User: The target is an MPN domain-containing protein from Sphingomonas haloaromaticamans: MGEWPEVIEILAACREAMLAAASEEVREQPVLANWSSLTTYLQISMSSLTSEQFRALFLDCRNRLISDDMIWNGTLTTTHFNVRDIIVRSIDICAAAVIVAHNHPSGDATPSRADIIATRMLSQALSTVDVNLHDHVIVCRGQSYSLKGNGLM

The starting design is a 93-residue minibinder: DDDDDDDDEEEEEEFAEEVEEEVFELAEVFAALSPRAGRVFQRRFRRFARRGGLRNRRAFRSFMKRTVRSLFSRRRFADRLAEALDERFERLR

This is the structural model for those sequences.
């Protein structure tokens, strides 16, 4: 057996194991009681992406993760995620709450004005169907930023 | 003799490029949590590779498990990661 193909497989397996371990950890307990696991998961899965990606994490009434959906990225033909799609999805899977997350390839997790406005609009829209928007988390390398924790939603 | 060395170097350069790509991608995952962790991983990997460690798959798997585990301070995550690594390594041939 060639050494280099096995080395490549082992390195890839390590990367996959890190994501799997982070995913298992975030699913083990209610998300709000396990915040460091959530930020680790988002950091591993999103912070190194070269284009923006938005994810919606749908939670049940006990704040356990039901689904982690990619709702928009910079390769799509749309200019941003669609609030209606998030509402429809939350109803379809009986989510009680949502956390949204996205990455800043620039390396600065500071939210833009548009991020803040979109978050407030989403929060208000979800409340009409009794779904709580718990937070919007922005990640970049070595940093995460909670809009809720900084009083911006 | 020199021809043998040249052949070995060409073979290593071809696989080394692919290995370097995978090392970079894994280092980016470490850097996502801490830029220092990404650099430490790359430095340890280079040292291990210079000592011929990549030729011994058991030693390399053990090195990867120890290194990945040591770069995270949260014990529960590190233990879970070690278990996930063991599962994936058992599937490799």
């Amino acid at each position: 057996m060639g050494e280099w193909p096995e080395v490549i497989e082992i390195l890839a397996a390590c990367r996959e194991a890190m994501l799997a371990a982070a995913s298992e950890e975030v699913r083990e307990q209610p998300v709000l009681a396990n915040w460091s696991s959530l930020t680790t998961y988002l950091q591993i899965s999103m912070s190194s992406l070269t284009s923006e990606q938005f994810r919606a994490l749908f939670l049940d009434c006990r704040n356990r993760l039901i689904s982690d959906d990619m709702i928009w990225n910079g390769t799509l033909t749309t200019t941003h995620f669609n609030v209606r799609d998030i509402i429809v999805r939350s109803i379809d899977i009986c989510a009680a709450a949502v956390i949204v997350a996205h990455n800043h390839p620039s390396g600065d997790a500071t939210p833009s004005r548009a991020d803040i406005i979109a978050t407030r609009m989403l929060s208000q829209a979800l409340s009409t169907v009794d779904v709580n928007l718990h937070d919007h988390v922005i990640v970049c390398r070595g940093q995460s930023y909670s809009l809720k924790g900084n009083g911006l939603m | 003799d020199d021809d043998d060395d040249d052949d070995d170097e060409e073979e290593e350069e071809e696989f080394a490029e692919e290995v370097e790509e995978e090392v970079f991608e894994l280092a980016e995952v470490f850097a996502a949590l801490s830029p220092r962790a990404g650099r430490v991983f790359q430095r340890r990997f280079r040292r291990f590779a210079r000592r011929g460690g990549l030729r011994n798959r058991r030693a390399f798997r053990s090195f990867m498990k120890r290194t990945v585990r040591s770069l995270f301070s949260r014990r529960r995550f590190a233990d879970r990661l070690a278990e996930a690594l063991d599962e994936r390594f058992e599937r490799l041939r």

How does it sit?

Reply: Binder helices 1, 3 and 4 surround a helical stretch of the target, covering its hydrophobic Val7, Ile8, Ile10, Leu11, Cys14 and Met18. Salt bridges to target Glu6, Arg15, Glu24, Glu25, Glu28 and Arg141 line the edges. All structures and binding outcomes here are in silico predictions, not measurements. Each design is scored at its modelled interface against the incumbent, the best so far.

User: What does p.Phe30Tyr + p.Arg74Gln do?

Reply: It is predicted to bind more weakly. In helix 1, Tyr30 still rests on target Met18. Loop residue Arg74, however, had a salt bridge to target Glu25 and a hydrogen bond to target Thr40, and neutral glutamine keeps neither, which may explain the decline.

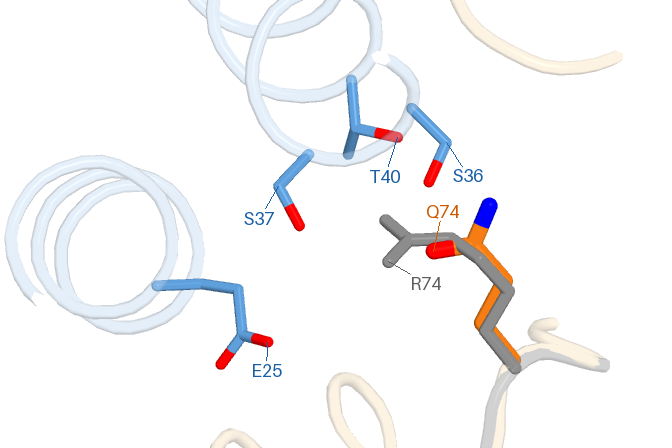
The p.Arg74Gln site near target Glu25 and Thr40, with the old side chain gray, the new one orange and target residues blue. The close-ups each come from a single predicted structure, whose polar contacts are dashed; the discussion ignores those that don't recur across predictions.

User: And p.Glu25Phe + p.Phe30Trp + p.Phe77Leu?

Reply: That design is far inferior by the score. Binder Phe25, in helix 1, cannot replace glutamate's salt bridge to target Arg15. In helix 4, the smaller Leu77 keeps target Ala21 and Glu25 but loses Ala22 and Thr40. Trp30 stays on target Met18. Both losses could contribute.

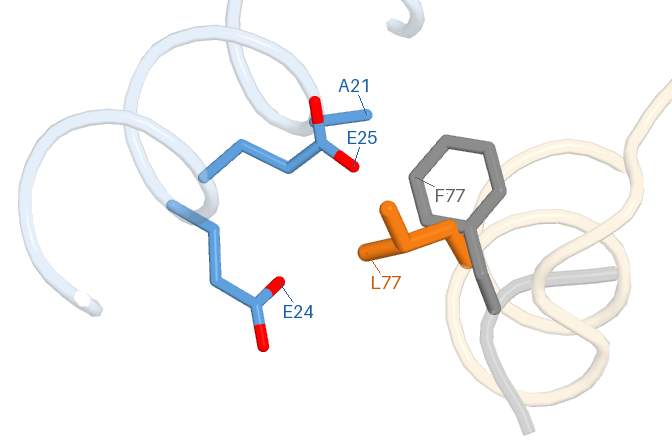
The p.Phe77Leu site by target Ala21, Glu24 and Glu25, with the old binder overlaid on the new pose.

User: How about p.Glu28Trp + p.Ala32Tyr + p.Phe45Met?

Reply: It is about level by the score. Trp28 trades a salt bridge with target Arg141 for packing against it, Tyr32 lies on target Gln43 and Gly142, and Met45 in helix 2 only grazes target Leu11. Binder Glu25 picks up polar contacts with target Ser48 and Arg141, perhaps compensating.

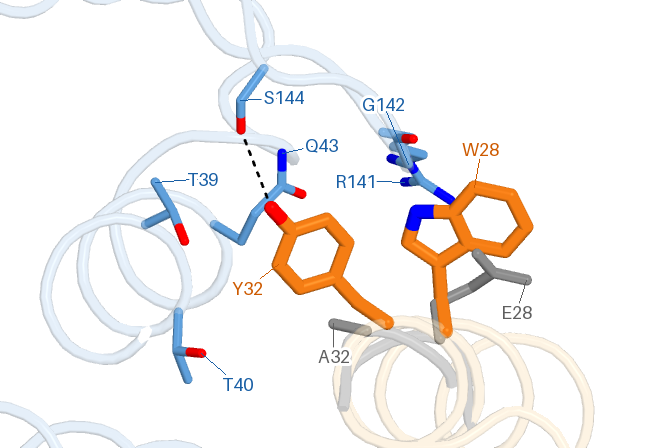
The p.Ala32Tyr and p.Glu28Trp sites by target Gln43, Arg141 and Gly142, with the old binder overlaid on the new pose.

User: What comes of p.Val68Trp + p.Phe77His?

Reply: Weaker binding is predicted. Trp68 reaches from helix 3 to target Cys14 and Met18, where valine had no lasting contact. But the more polar His77 lets go of target Ala22 and Thr40, and hydrogen bonds to target Thr40, Ser48 and Gly142 disappear, possibly outweighing that gain.

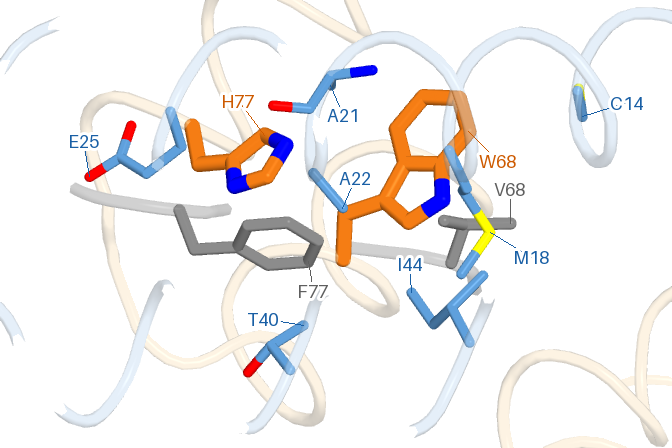
The p.Phe77His and p.Val68Trp sites with target Cys14, Met18, Ala21 and Glu25.

User: Next is p.Arg61Gln + p.Phe77Tyr + p.Ala84Arg.

Reply: Predicted binding is essentially unchanged. Gln61 in helix 3 meets target Ile10, as arginine did. Tyr77 gives up most of phenylalanine's packing, while Arg84 in helix 4 extends to target Ala20 and forms a salt bridge with target Glu24. Loss and gain may cancel.

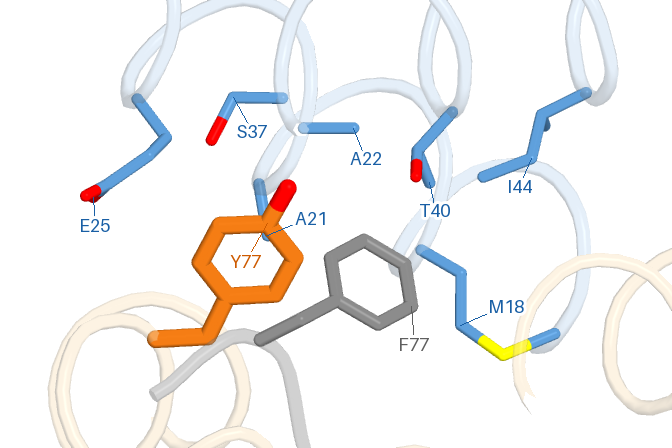
The p.Phe77Tyr site near target Ala21, Ala22, Glu25 and Thr40.

User: What about p.Glu28His + p.Leu81Tyr + p.Ala84Glu?

Reply: This design is superior by the score and becomes the incumbent. His28 packs against target Arg141 and hydrogen-bonds to it, replacing the salt bridge. In helix 4, Tyr81 keeps target Ala17 and Met18 but not Ala21, and the longer Glu84 spans target Ala17 and Ala20. Small alanines leave room for long side chains, which may help, though no substitution can take sole credit.

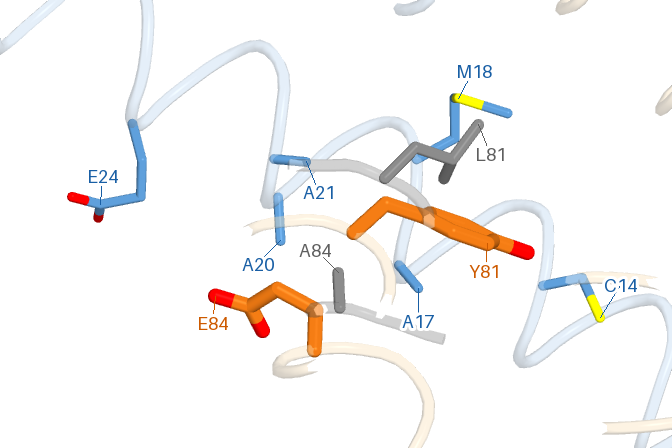
The p.Leu81Tyr and p.Ala84Glu sites along target Ala17, Met18, Ala20 and Ala21.

User: From there, p.Arg55His + p.Arg74Asn + p.Tyr81Trp?

Reply: The result is inferior by the score. Trp81 adds packing and a backbone hydrogen bond with target Cys14, but two binder loops lose salt bridges: Arg55's to target Glu3 and Arg74's to target Glu25. Removing positive charge beside these acids plausibly costs more than the larger ring returns.

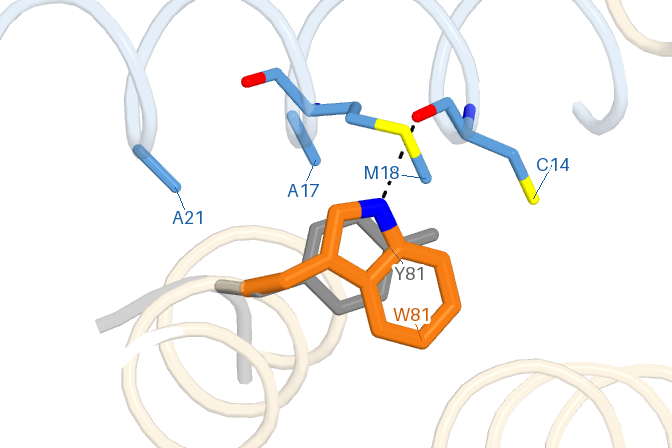
The p.Tyr81Trp site with target Cys14, Ala17, Met18 and Ala21.

User: Does p.Glu11Phe + p.Glu12Tyr matter?

Reply: It makes little difference to the score. In helix 1, Glu11 had no stable contact and Glu12 only brushed target Trp4. Neither new ring settles on the target, so their hydrophobic surface seems to go unused.

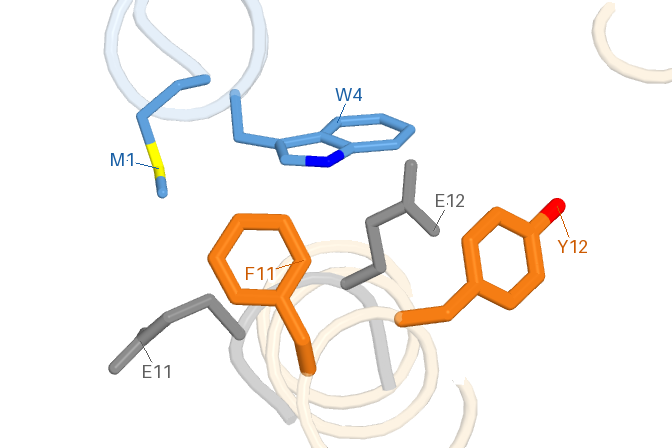
The p.Glu11Phe and p.Glu12Tyr sites near target Met1 and Trp4.

User: How does p.Glu22Phe + p.Leu54Phe + p.Tyr81Gly fare?

Reply: It is predicted to bind more weakly. Phe22 in helix 1 keeps target Ile8 and Leu11 and adds Ala12, but forfeits a salt bridge to target Arg15. Loop residue Phe54 retains target Trp4 and Val7. Gly81 loses target Met18, and glycine's flexibility may also loosen helix 4.

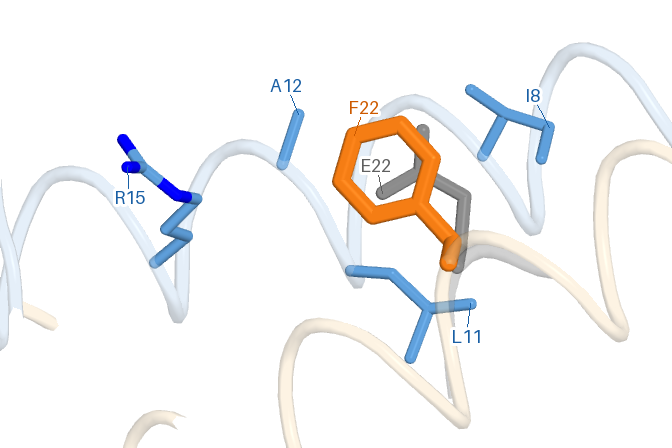
The p.Glu22Phe site among target Ile8, Leu11, Ala12 and Arg15.

User: And p.Phe15Trp + p.Met64Val + p.Phe89Trp?

Reply: By the score, it is inferior. Trp15 in helix 1 keeps target Trp4, and Val64 in helix 3 keeps target Cys14. Trp89 in helix 4 only skims target Ile10, Ala13 and Cys14, where phenylalanine packed, so the bigger ring may fit poorly.

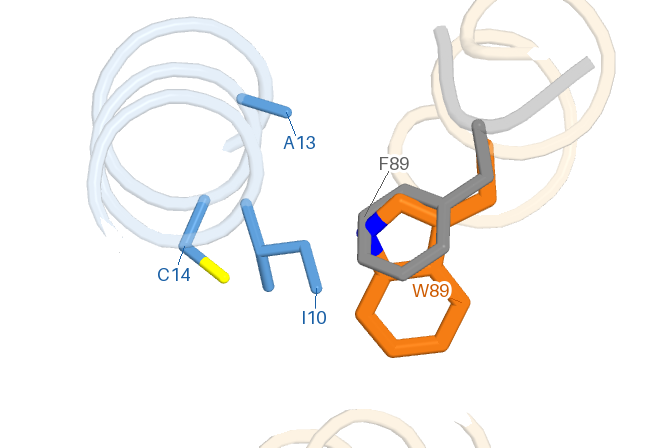
The p.Phe89Trp site beside target Ile10, Ala13 and Cys14.

User: What happens with p.Leu54Ile + p.Arg74Tyr + p.Leu85Tyr?

Reply: Binding is predicted to weaken. Ile54 loses target Val7, and Tyr74 cannot maintain the salt bridge to target Glu25. In helix 4, Tyr85 gives up leucine's hold on target Cys14 and Ala17, perhaps being too bulky. Any of these could contribute.

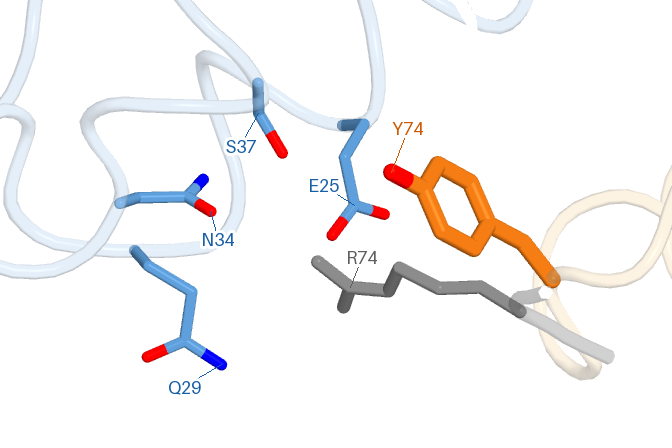
The p.Arg74Tyr site near target Glu25, Gln29, Asn34 and Ser37.

User: What of p.Val29Asn + p.Tyr81Ala + p.Phe89Ala?

Reply: It is predicted to bind more tightly and is the new incumbent. Asn29 in helix 1 keeps target Met18 and Ile44 but drops Arg15. Ala81 makes only slight contact, and Ala89 nothing lasting. Meanwhile, binder Met64 gains target Ile10 and Leu11, and binder Glu25 hydrogen-bonds to target Ser48. Shedding two rings may let the helices reseat, with alanine supporting a helix better than glycine, but the contacts alone leave the gain unclear.

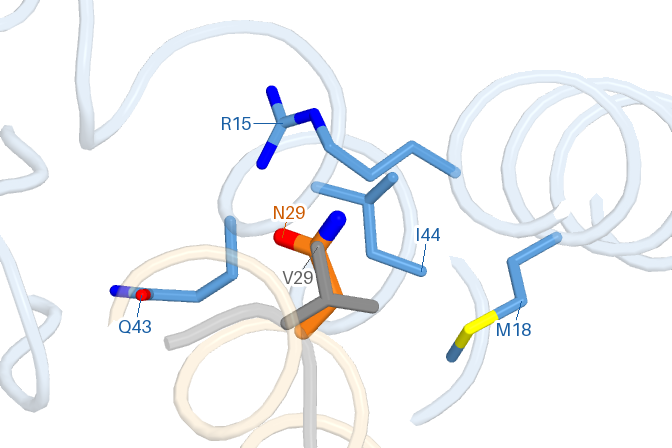
The p.Val29Asn site among target Arg15, Met18, Gln43 and Ile44.

User: On that background, p.Glu22Ile + p.Phe60Leu?

Reply: The pair is superior by the score and is carried forward. Ile22 meets target Ile8 and Leu11 as glutamate did, but a nonpolar side chain probably suits them better. Leu60 in helix 3 keeps target Val7 and Ile10 and releases Leu11, which binder Leu26 now reaches. Their separate effects are unknown.

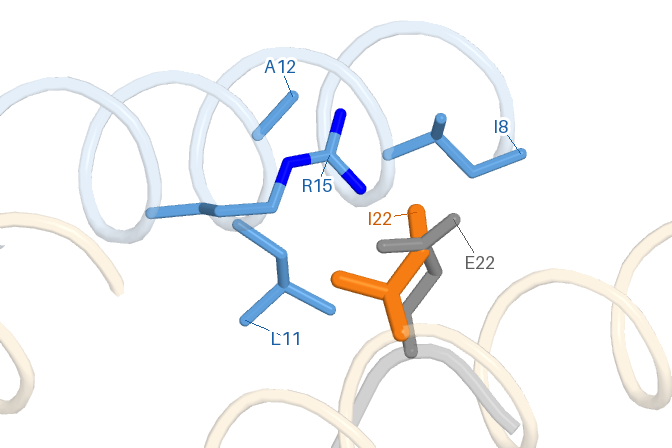
The p.Glu22Ile site with target Ile8, Leu11, Ala12 and Arg15.

User: How about p.Glu12Asn + p.Phe15Tyr + p.Phe24Asp?

Reply: Predicted binding stays about the same. Along helix 1, Asn12 hydrogen-bonds to target Trp4 and Asp24 forms a salt bridge with target Arg141, each replacing a packing contact. Tyr15 covers target Trp4, Pro5 and Ile8, like phenylalanine. These look like even trades.

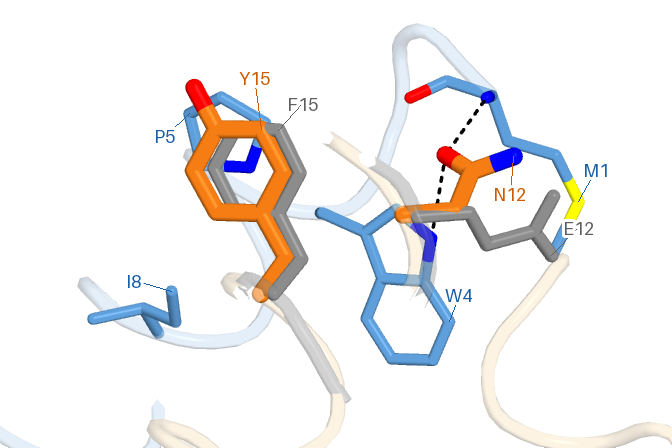
The p.Phe15Tyr and p.Glu12Asn sites near target Trp4, Pro5 and Ile8.

User: And p.Phe15Ile + p.Glu25Trp + p.Leu85Met?

Reply: Much weaker binding is predicted. Ile15 loses target Pro5 and Ile8 and scarcely reaches Trp4. Binder Trp25 lies against target Arg15 and Ser48 but cannot form the salt bridge. Met85 preserves contact with target Ala13 and Cys14, making the lost ring and charge the likelier causes.

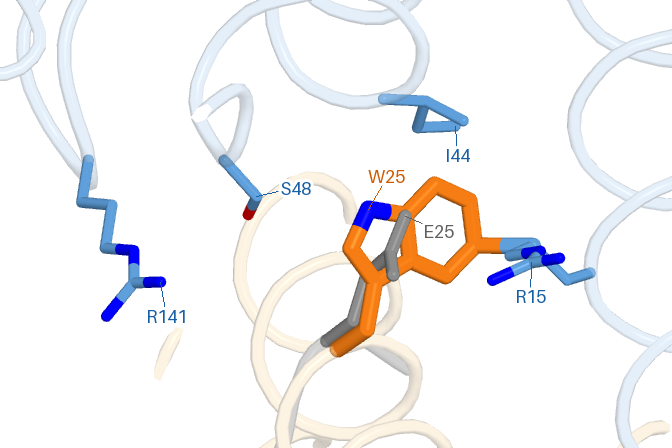
The p.Glu25Trp site with target Arg15, Ile44, Ser48 and Arg141.

User: What does p.Arg76Tyr + p.Leu85Ala give?

Reply: It gives a design inferior by the score. Tyr76 abandons the salt bridge to target Glu28, and Ala85 appears too short for target Ala13 and Cys14. Binder Phe77 and Arg80 also lose packing, suggesting a looser hold by helix 4.

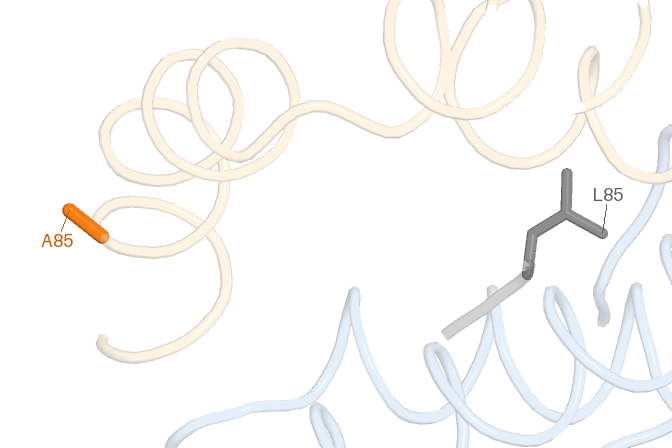
The p.Leu85Ala site, with the old binder overlaid on the new pose and no target residue near enough to draw.

User: What about p.Arg51Ala + p.Arg55Asn?

Reply: The score is about level. In this incumbent, neither Arg51 in helix 2 nor loop residue Arg55 holds the target, so there is presumably little to lose. Ala51 stays clear, and Asn55 merely brushes target Met1 and Glu3.

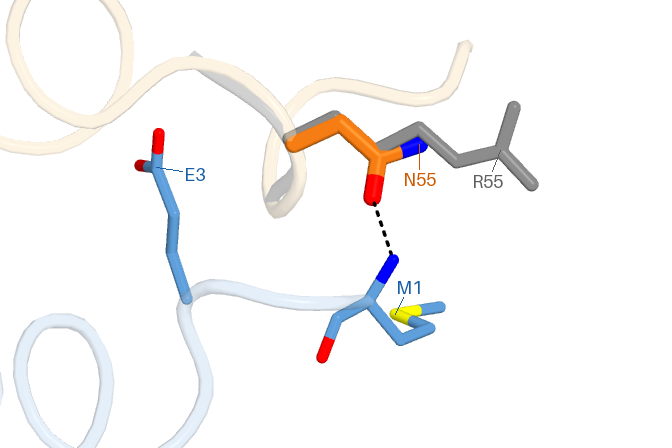
The p.Arg55Asn site near target Met1 and Glu3.

User: And p.Phe15Tyr + p.Phe30Pro + p.Ala89Leu?

Reply: It is far inferior by the score. Tyr15 keeps its contacts and Leu89 reaches target Ile10, but Pro30 leaves target Met18 for Gln43. Binder Val19, Ile22 and Leu26 also lose contacts with target Ile8 or Leu11. Proline lacks a backbone amide hydrogen and may distort helix 1.

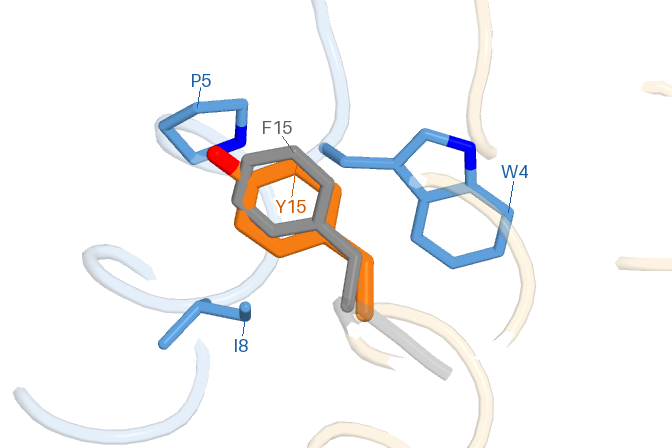
The p.Phe15Tyr site with target Trp4, Pro5 and Ile8.

User: Which design is best overall?

Reply: The incumbent, which differs from the start by p.Glu22Ile + p.Glu28His + p.Val29Asn + p.Phe60Leu + p.Leu81Ala + p.Ala84Glu + p.Phe89Ala. It is far superior to the start by the score, with a confidently modelled interface.

Its sequence is: DDDDDDDDEEEEEEFAEEVEEIVFELAHNFAALSPRAGRVFQRRFRRFARRGGLRNRRALRSFMKRTVRSLFSRRRFADRAAEELDERAERLR

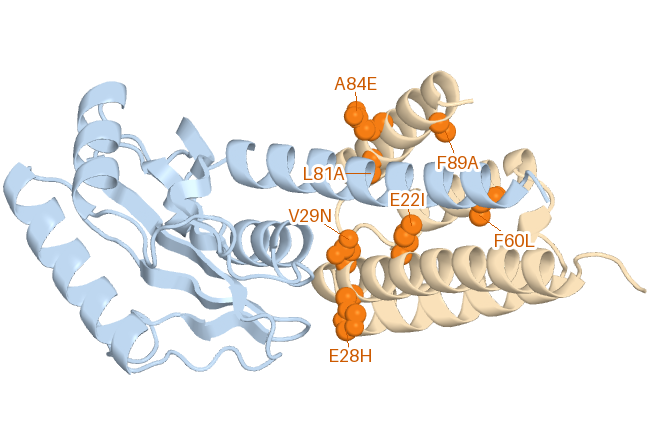
The final complex, with the target pale blue, the binder pale orange and side chains that differ from the start as orange spheres.

User: So what does this target want from a binder?

Reply: Substitutions always came in groups, so each preference is an inference. The predictions favor an aromatic ring at binder position 15 over target Trp4 and Pro5, and Phe30 on target Met18. They favor medium-sized nonpolar side chains at binder positions 22, 26, 60, 64 and 85, covering the target from Val7 to Cys14, and Phe77 further along that helix.

At the edges, they favor binder Glu25 against target Arg15, and binder Arg57, Arg76 and Arg80 against target Glu6, Glu28 and Glu24. Binder Arg74 seems worth keeping, since every design replacing it is inferior by the score, although it has no steady contact in the final model. Alanine suffices at binder positions 81 and 89.

The predictions disfavor rings at binder position 25, proline at 30, glycine at 81, and tyrosine or alanine at 85.